# A nanobody at the surface of a bacterial pseudouridine synthase

The target was a bacterial pseudouridine synthase, an enzyme that isomerizes uridine in RNA.

Target sequence: MMERLQKFMAHAGVASRRKCEEIIEAGGVNVNGKTVRELGTKVDPAKDKVMVNGRLIRQKEKKVYLMMYKPRGYVSSVKDERGRKTVVDLLKDVKERVYPVGRLDYDSEGLLLLTNDGELTQALTHPKHQVAKTYKVRVEGIPSLDKLERMEKGIKLEDGITAPAKISLTHELDGNALLEITIREGKNRQVRRMCEFIGHSVKRLVRTQIGPVELRNMSVGEVKEINDKQLKELLKATGIRKKSQGGKRLSGKKPPR

Starting nanobody: QVQLQESGGGLEQPGGSLRLSCATSGVTSGLERIGWYRQAPGKQRELVATFYLGDIIEYADFVEGRFTISRDNAKNTVYLQMNGLRPEDTAVYYCHARFDDIWTDKPTNYWGQGTQVTVSS

The predicted pose of the binder on its target:
Amino acid sequence: MMERLQKFMAHAGVASRRKCEEIIEAGGVNVNGKTVRELGTKVDPAKDKVMVNGRLIRQKEKKVYLMMYKPRGYVSSVKDERGRKTVVDLLKDVKERVYPVGRLDYDSEGLLLLTNDGELTQALTHPKHQVAKTYKVRVEGIPSLDKLERMEKGIKLEDGITAPAKISLTHELDGNALLEITIREGKNRQVRRMCEFIGHSVKRLVRTQIGPVELRNMSVGEVKEINDKQLKELLKATGIRKKSQGGKRLSGKKPPR
Amino acid sequence: QVQLQESGGGLEQPGGSLRLSCATSGVTSGLERIGWYRQAPGKQRELVATFYLGDIIEYADFVEGRFTISRDNAKNTVYLQMNGLRPEDTAVYYCHARFDDIWTDKPTNYWGQGTQVTVSS
């Protein structure tokens, strides 16, 4: 309900939080007709009128939830100091300032989520929530059943023992194998290190699913909104719920939701 | 096996219209580009219009707003609406798809057999 002024301004897309603090201190912010310079000031986004440099800003920043088929050769960041192409270069007609949820390596590909919902971002990247992630992995050589079972039960990596995983060998071609691997944790480069541990180099790695969100009928580089059902399941899985129960309307103006 | 099947070509008068269709089937994982090229007699195959990196559309300069590419993902079909046809639009029109498939290190191009479009002079 109440929110710090600089956070409110950042959520409304004025600037970064740090820059918003500078604007406040410089006297560029007016709340309900009064200039505010104190950084500890809190506002009610629903009731207070906030003006920045004479322009009325609207808090209710629309939450945006996107999925992308990340192509190889794109950096998973908002900006790259080396001038390489970034995943935000693939966004089209998105007014909101969104950022990637987690990352995929420059030469990695597949499902990447983007949002301006910081709570969802933190929840999806936090290991305690055990959000399932599924990968298609082309490896050099054909792993034996014993090796696949070792990966499924857990293997010791430099940063700990991997949790149980679901693994299947789906195809063999020309001495290589395609594996489908589902994990519920996110140790650094985990899938690659698991395959290396059993002696099979990773040739291609494609993330195909994060929780209920799947790469299905998407072209490389395509961006679309996460559908309402998938979004609801994502929010539930991370403990984030919209307080939108329909039965909370006491006036009876609208039916319960 | 990726397969591309064009339809909708034919003979038209200058200023006329045609709608080309390309149905896709087979493995579609890793689709990077899908669209239309054309080849007139004695000329090199040239881009007409394509989807690239999802929703980005690229048109050749000679289209000059006369053609529109669209698609219906539910039907796995890509369309080329051709309006304001001119005699120089006479060519075989090919559906083209480019896949960056998990089994290959380089993208692979696929072509349909082509459909003839003829605009009388």

Numbering runs sequentially along each chain, following no antibody scheme. All structures and effects were computed, not measured by experiment.

The nanobody began with two footholds. Its Leu31 (CDR1) and Gly54 (CDR2) formed backbone hydrogen bonds with Val220 in a target loop. Its CDR3 lay across the target's strands, where the binder's Ile102 and Trp103 supplied nonpolar contact, flanked by salt bridges from Asp100 and Asp105.

## Variant 1

The Gly30→Ser/Asp105→Glu form was predicted to grip the target far less tightly. Gly30 had grazed the target's Tyr69 and Val220, and Asp105 had paired with its Arg138. Glutamate keeps the charge but carries it farther out, which may have disturbed that pairing. The variant could not be placed reliably, and the starting nanobody remained the working design.

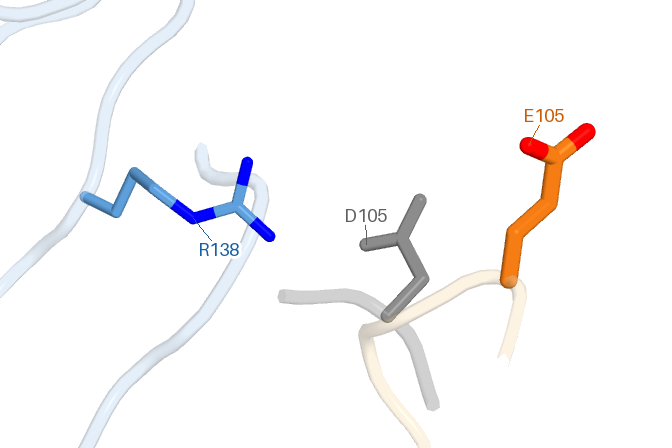
Asp105→Glu near Arg138, overlaid on the earlier pose, with the old side chain gray, the new one orange and target residues blue. Each close-up shows one of several predicted models, with close polar atoms joined by dashes; the text follows the consensus of the predictions, so the two can differ.

## Variant 2

In the modelled complex, Gly54→Val/Asp55→Thr/Trp103→Phe/Thr104→Asp reduced affinity severely, and it was dropped. Binder positions 54, 55 and 104 had made backbone-mediated hydrogen bonds with the target's Val220, Lys92 and Arg204, respectively. Trp103 had covered a broad patch including the target's Leu173 and Leu178, which phenylalanine's smaller ring might not span. No dependable pose emerged to test that idea.

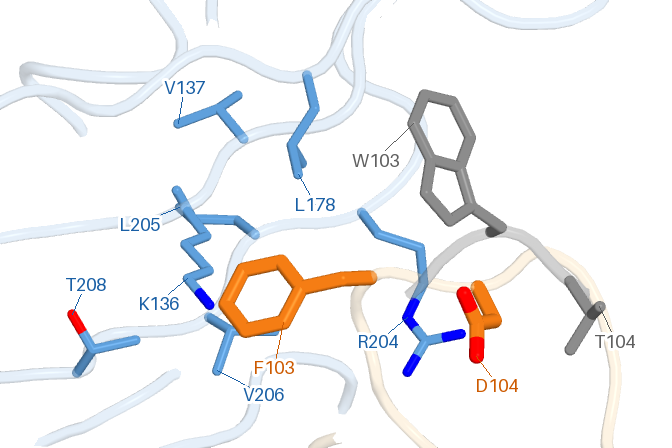
Trp103→Phe/Thr104→Asp overlaid on the earlier pose, near target Lys136, Leu178, Arg204 and Val206.

## Variant 3

Thr104→Leu/Asp105→Glu amounted to a steep downgrade in predicted binding and was set aside. These CDR3 neighbors had engaged the target's Arg204 and Arg138; afterward, the binder's position was uncertain. The edit shared with variant 1 cast suspicion on Glu105, although neither variant isolated it.

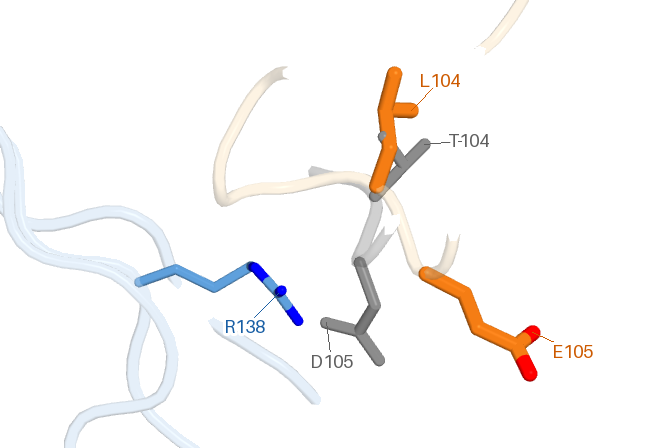
Thr104→Leu/Asp105→Glu overlaid on the earlier pose, beside target Arg138.

## Variant 4

With Leu53→Thr/Ile102→Tyr, computed binding deteriorated sharply, and the working design stood. Leu53 had rested against the target's Pro71, Leu90 and Gly221, while Ile102 had nestled among its Lys136, Leu178, Arg204 and Val206. Threonine offers less nonpolar surface and tyrosine needs more room, so either might explain why no credible complex formed.

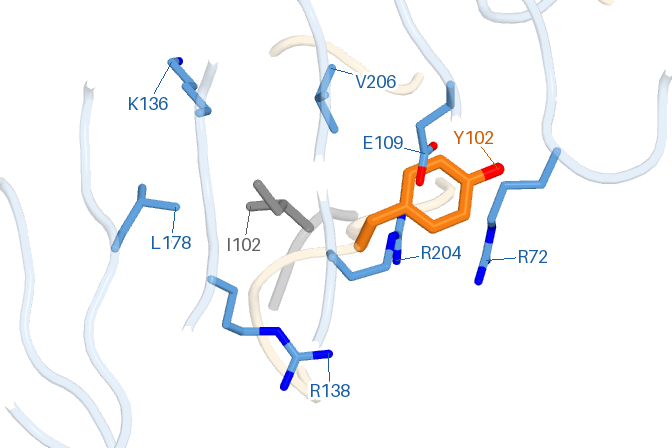
Ile102→Tyr overlaid on the earlier pose, among target Lys136, Leu178, Arg204 and Val206.

## Variant 5

Ser29→Ile/Asp55→Leu/Thr104→Asp/Asp105→Ser was expected to make binding much weaker and was discarded. Ser29 had lacked a steady partner, whereas positions 55 and 104 had bonded to the target's Lys92 and Arg204. Serine cannot reproduce the salt bridge from Asp105 to the target's Arg138, and an acid moved next door may not have compensated. The new contacts were unresolved.

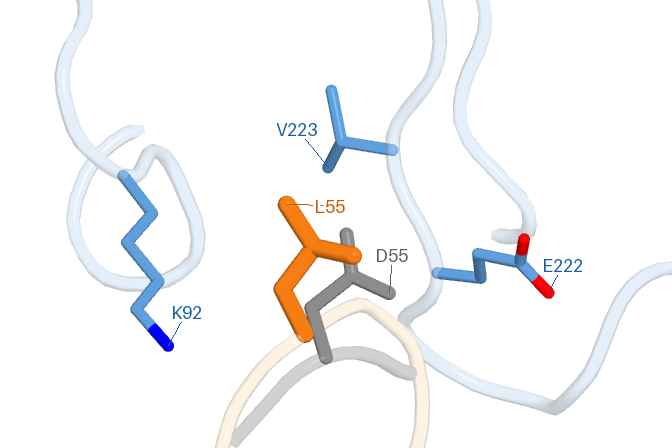
Asp55→Leu overlaid on the earlier pose, near target Lys92, Glu222 and Val223.

## Variant 6

The binder was changed by Gly54→Ala/Asp101→Pro. Heavy impairment of predicted binding followed, and the pair was rejected. The original residues had made backbone-mediated bonds with the target's Val220 and Arg204. Both replacements restrict backbone motion, but without a trustworthy pose, the contacts did not explain the loss.

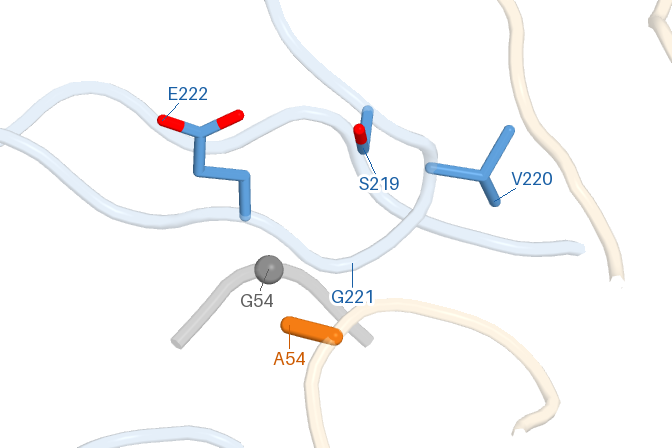
Gly54→Ala beside target Ser219, Val220, Gly221 and Glu222.

## Variant 7

The Leu53→Phe/Ile102→Val form had a far looser predicted grip and was not kept. It added bulk facing the target's Pro71 and Leu90 and trimmed the side chain facing its Leu178 and Val206. Both positions stayed hydrophobic, yet no reliable placement was found, suggesting that shape mattered in at least one.

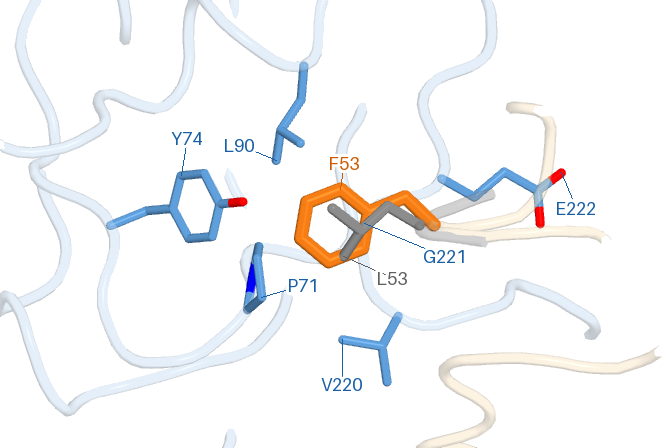
Leu53→Phe overlaid on the earlier pose, near target Pro71, Tyr74, Leu90 and Val220.

## Variant 8

Asp100→Tyr/Ile102→Val was computed to be strongly affinity-reducing and was abandoned. Asp100 had bridged the target's Arg72 and Arg204, despite sitting near its like-charged Glu109. Tyrosine removed that attraction, while valine again shortened the neighboring hydrophobic anchor. The pose became indeterminate, and the two effects could not be separated.

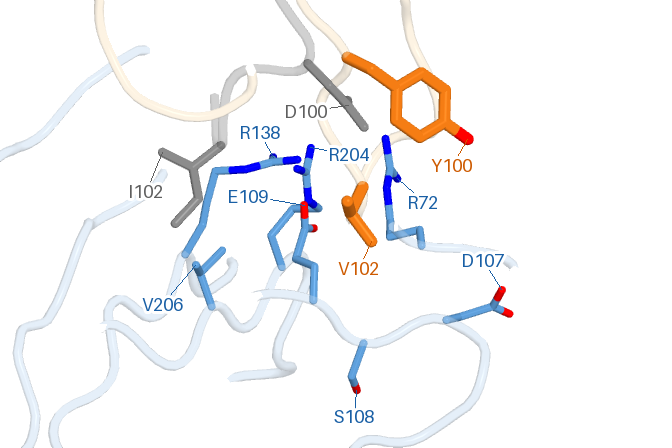
Asp100→Tyr/Ile102→Val overlaid on the earlier pose, near target Arg72, Glu109, Arg204 and Val206.

## Variant 9

Leu31→Ser/Leu53→Phe/Trp103→Pro/Thr104→Val was a major downgrade to modelled binding, leaving the working design unchanged. The edits touched all three CDRs, including the residues facing the target's Val220, Pro71 and Arg204. Proline lacks both the broad ring and the backbone NH of Trp103, a plausible cost, though no convincing complex was available to show it.

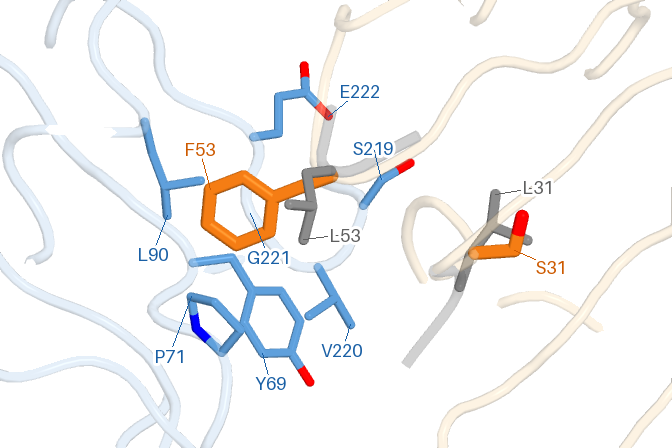
Leu31→Ser/Leu53→Phe overlaid on the earlier pose, near target Tyr69, Pro71, Leu90 and Val220.

## Variant 10

With Glu32→Tyr/Gly54→Ala/Asp55→Val/Thr104→Leu, predicted binding improved, and this became the working design. Tyr32 lay against the target's Val220, as glutamate had. Ala54 kept the backbone bond to that valine and added contact with the target's Gly221 and Glu222. Val55 traded a hydrogen bond to the target's Lys92 for nonpolar contact with that residue and Leu90. At position 104, the backbone-mediated bond switched from the target's Arg204 to Arg138.

CDR1 also engaged more closely: Ser29 bonded to the backbone of the target's Asn217, Gly30 to that of Met218, and Leu31 met Ser219. Shedding two acids for less polar side chains probably suited this surface, but no single edit could be credited. Ala54 and Leu104, both present in earlier losses, were evidently acceptable in this combination.

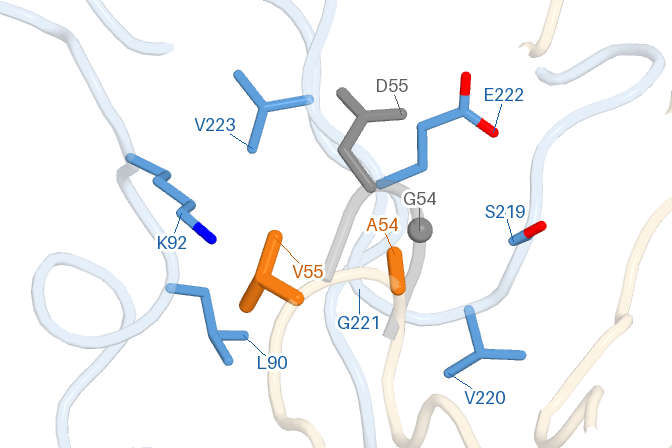
Gly54→Ala/Asp55→Val near target Leu90, Lys92, Val220, Gly221 and Glu222.

## Variant 11

There was reason to expect much weaker binding from Ser29→Thr/Ile102→Asp, and it was not adopted. Ser29 had bonded to the backbone of the target's Asn217 and Met218; threonine keeps the hydroxyl but adds a branch. Aspartate put a charge where Ile102 had met the target's Leu178 and Val206. The binder could no longer be positioned with confidence, hinting that this site wanted hydrocarbon despite its basic neighbors.

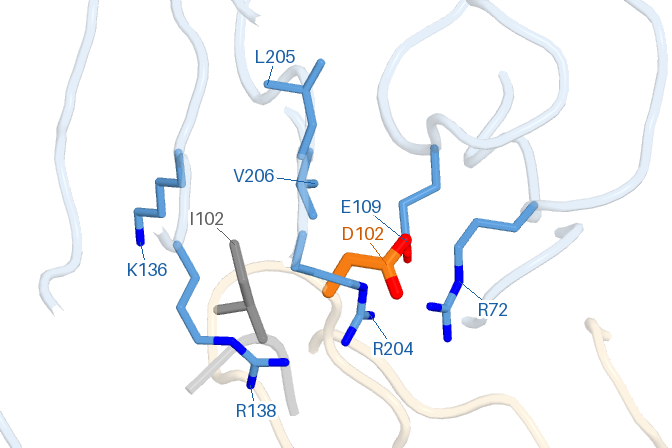
Ile102→Asp overlaid on the earlier pose, near target Lys136, Arg138, Arg204 and Val206.

## Variant 12

The edits were Gly30→Tyr/Tyr32→Phe/Ile56→Asn/Asp105→Glu. Computed binding was impaired, and none was retained. Tyr30 reached the target's Tyr69 but gave up the backbone bond to its Met218. Phe32 preserved contact with the target's Val220, and position 56 remained peripheral. Glu105 only brushed the target's Arg138, losing the salt bridge, and the binder's Trp103 lost its hydrogen bond to the same arginine. Matching the charge was apparently not enough.

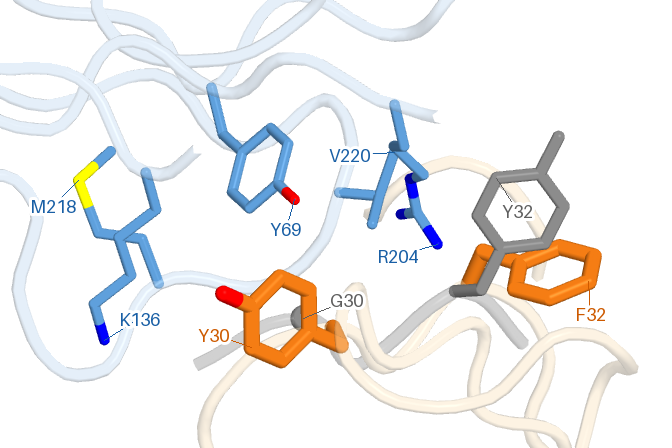
Gly30→Tyr/Tyr32→Phe near target Tyr69, Met218 and Val220.

## Variant 13

The Gly30→Met/Leu104→Tyr form was modelled as gripping less tightly and was passed over. Met30 exchanged the backbone bond to the target's Met218 for glancing contacts, and neighboring Ser29 lost its bond to Asn217. Tyr104 gained contact with the target's Leu173 and a hydrogen bond to Asp174, but surrendered the bond to Arg138. As in variant 12, a side chain at position 30 seemed to disrupt backbone pairing.

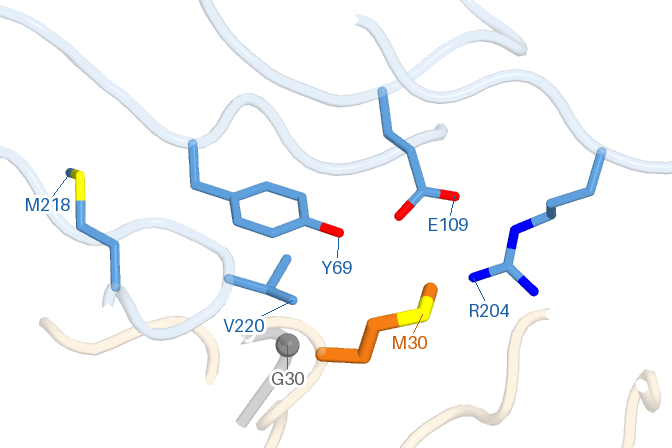
Gly30→Met near target Tyr69, Glu109, Arg204, Met218 and Val220.

## Variant 14

Trp103→Thr/Asp105→Asn lowered predicted affinity drastically, so variant 10 remained the working design. Threonine removed the ring that had covered the target's Leu173 and Leu178, and asparagine neutralized the partner of its Arg138. Either loss could have undermined CDR3; the model offered no firm pose.

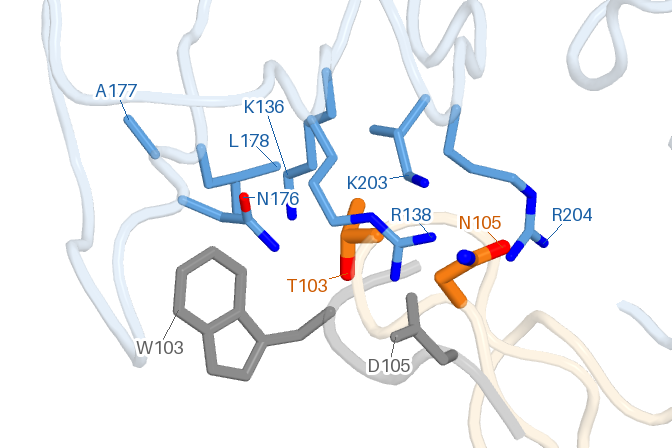
Trp103→Thr/Asp105→Asn overlaid on the earlier pose, near target Arg138, Asn176 and Leu178.

## Variant 15

Leu31→Met/Asp101→Pro was an upgrade to predicted binding and became the working design. Met31 preserved leucine's contact with the target's Ser219 and backbone bond to Val220, while the binder's Thr28 gained a bond to the Asn217 backbone. Pro101 gave up a hydrogen bond to the target's Arg204, and Leu53 lost contact with Leu90, but Asp100 no longer sat close to the repelling Glu109.

Proline may have steadied CDR3, although the contacts did not clearly explain the gain. Ala54 and Pro101, rejected together in variant 6, now coexisted, so their effect appeared to depend on the surrounding sequence.

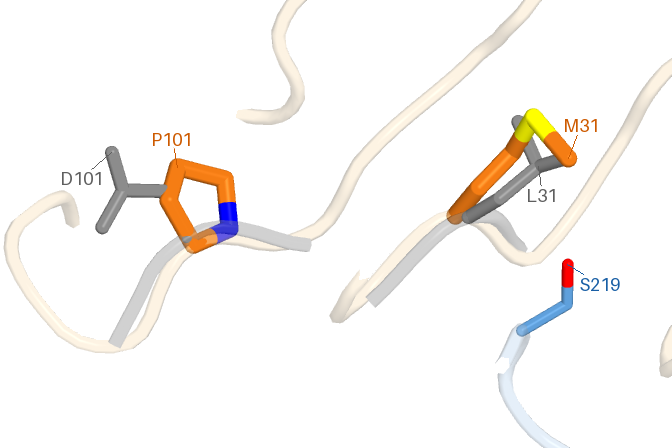
Leu31→Met/Asp101→Pro, with target Ser219.

## The resulting design

Variant 15 was the best overall, with a confidently modelled interface and far better predicted binding than the start. It carried Leu31→Met/Glu32→Tyr/Gly54→Ala/Asp55→Val/Asp101→Pro/Thr104→Leu.

Final sequence: QVQLQESGGGLEQPGGSLRLSCATSGVTSGMYRIGWYRQAPGKQRELVATFYLAVIIEYADFVEGRFTISRDNAKNTVYLQMNGLRPEDTAVYYCHARFDPIWLDKPTNYWGQGTQVTVSS

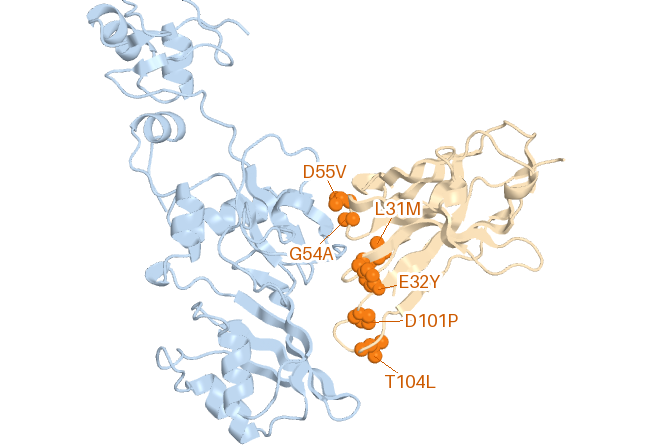
The final complex, with the target pale blue, the binder pale orange and the changed side chains as orange spheres.

## What the target wants

The predictions favored a CDR1 that hydrogen-bonded along the target's backbone from Asn217 to Val220, using Thr28, Ser29, Gly30 and Met31, with Tyr32 against Val220. In CDR2 they favored compact nonpolar side chains: Leu53 at the target's Pro71 and Tyr74, Ala54 at Gly221 and Glu222, and Val55 at Leu90 and Lys92.

In CDR3 they favored a hydrophobic anchor between short acids. Ile102 fitted against the target's Leu178 and Val206, Asp100 paired with its Arg72 and Arg204, and Asp105 with its Arg138 and Lys203. Pro101 and Leu104 were accommodated in the right context. Trp103 was not prominent in the final interface, yet every variant replacing it fared badly.

Since edits always came in groups, the cautions are inferences. The predictions argued against adding a side chain at binder position 30, replacing Leu53 or Trp103, resizing or charging Ile102, removing the charge of Asp100, and lengthening or neutralizing Asp105.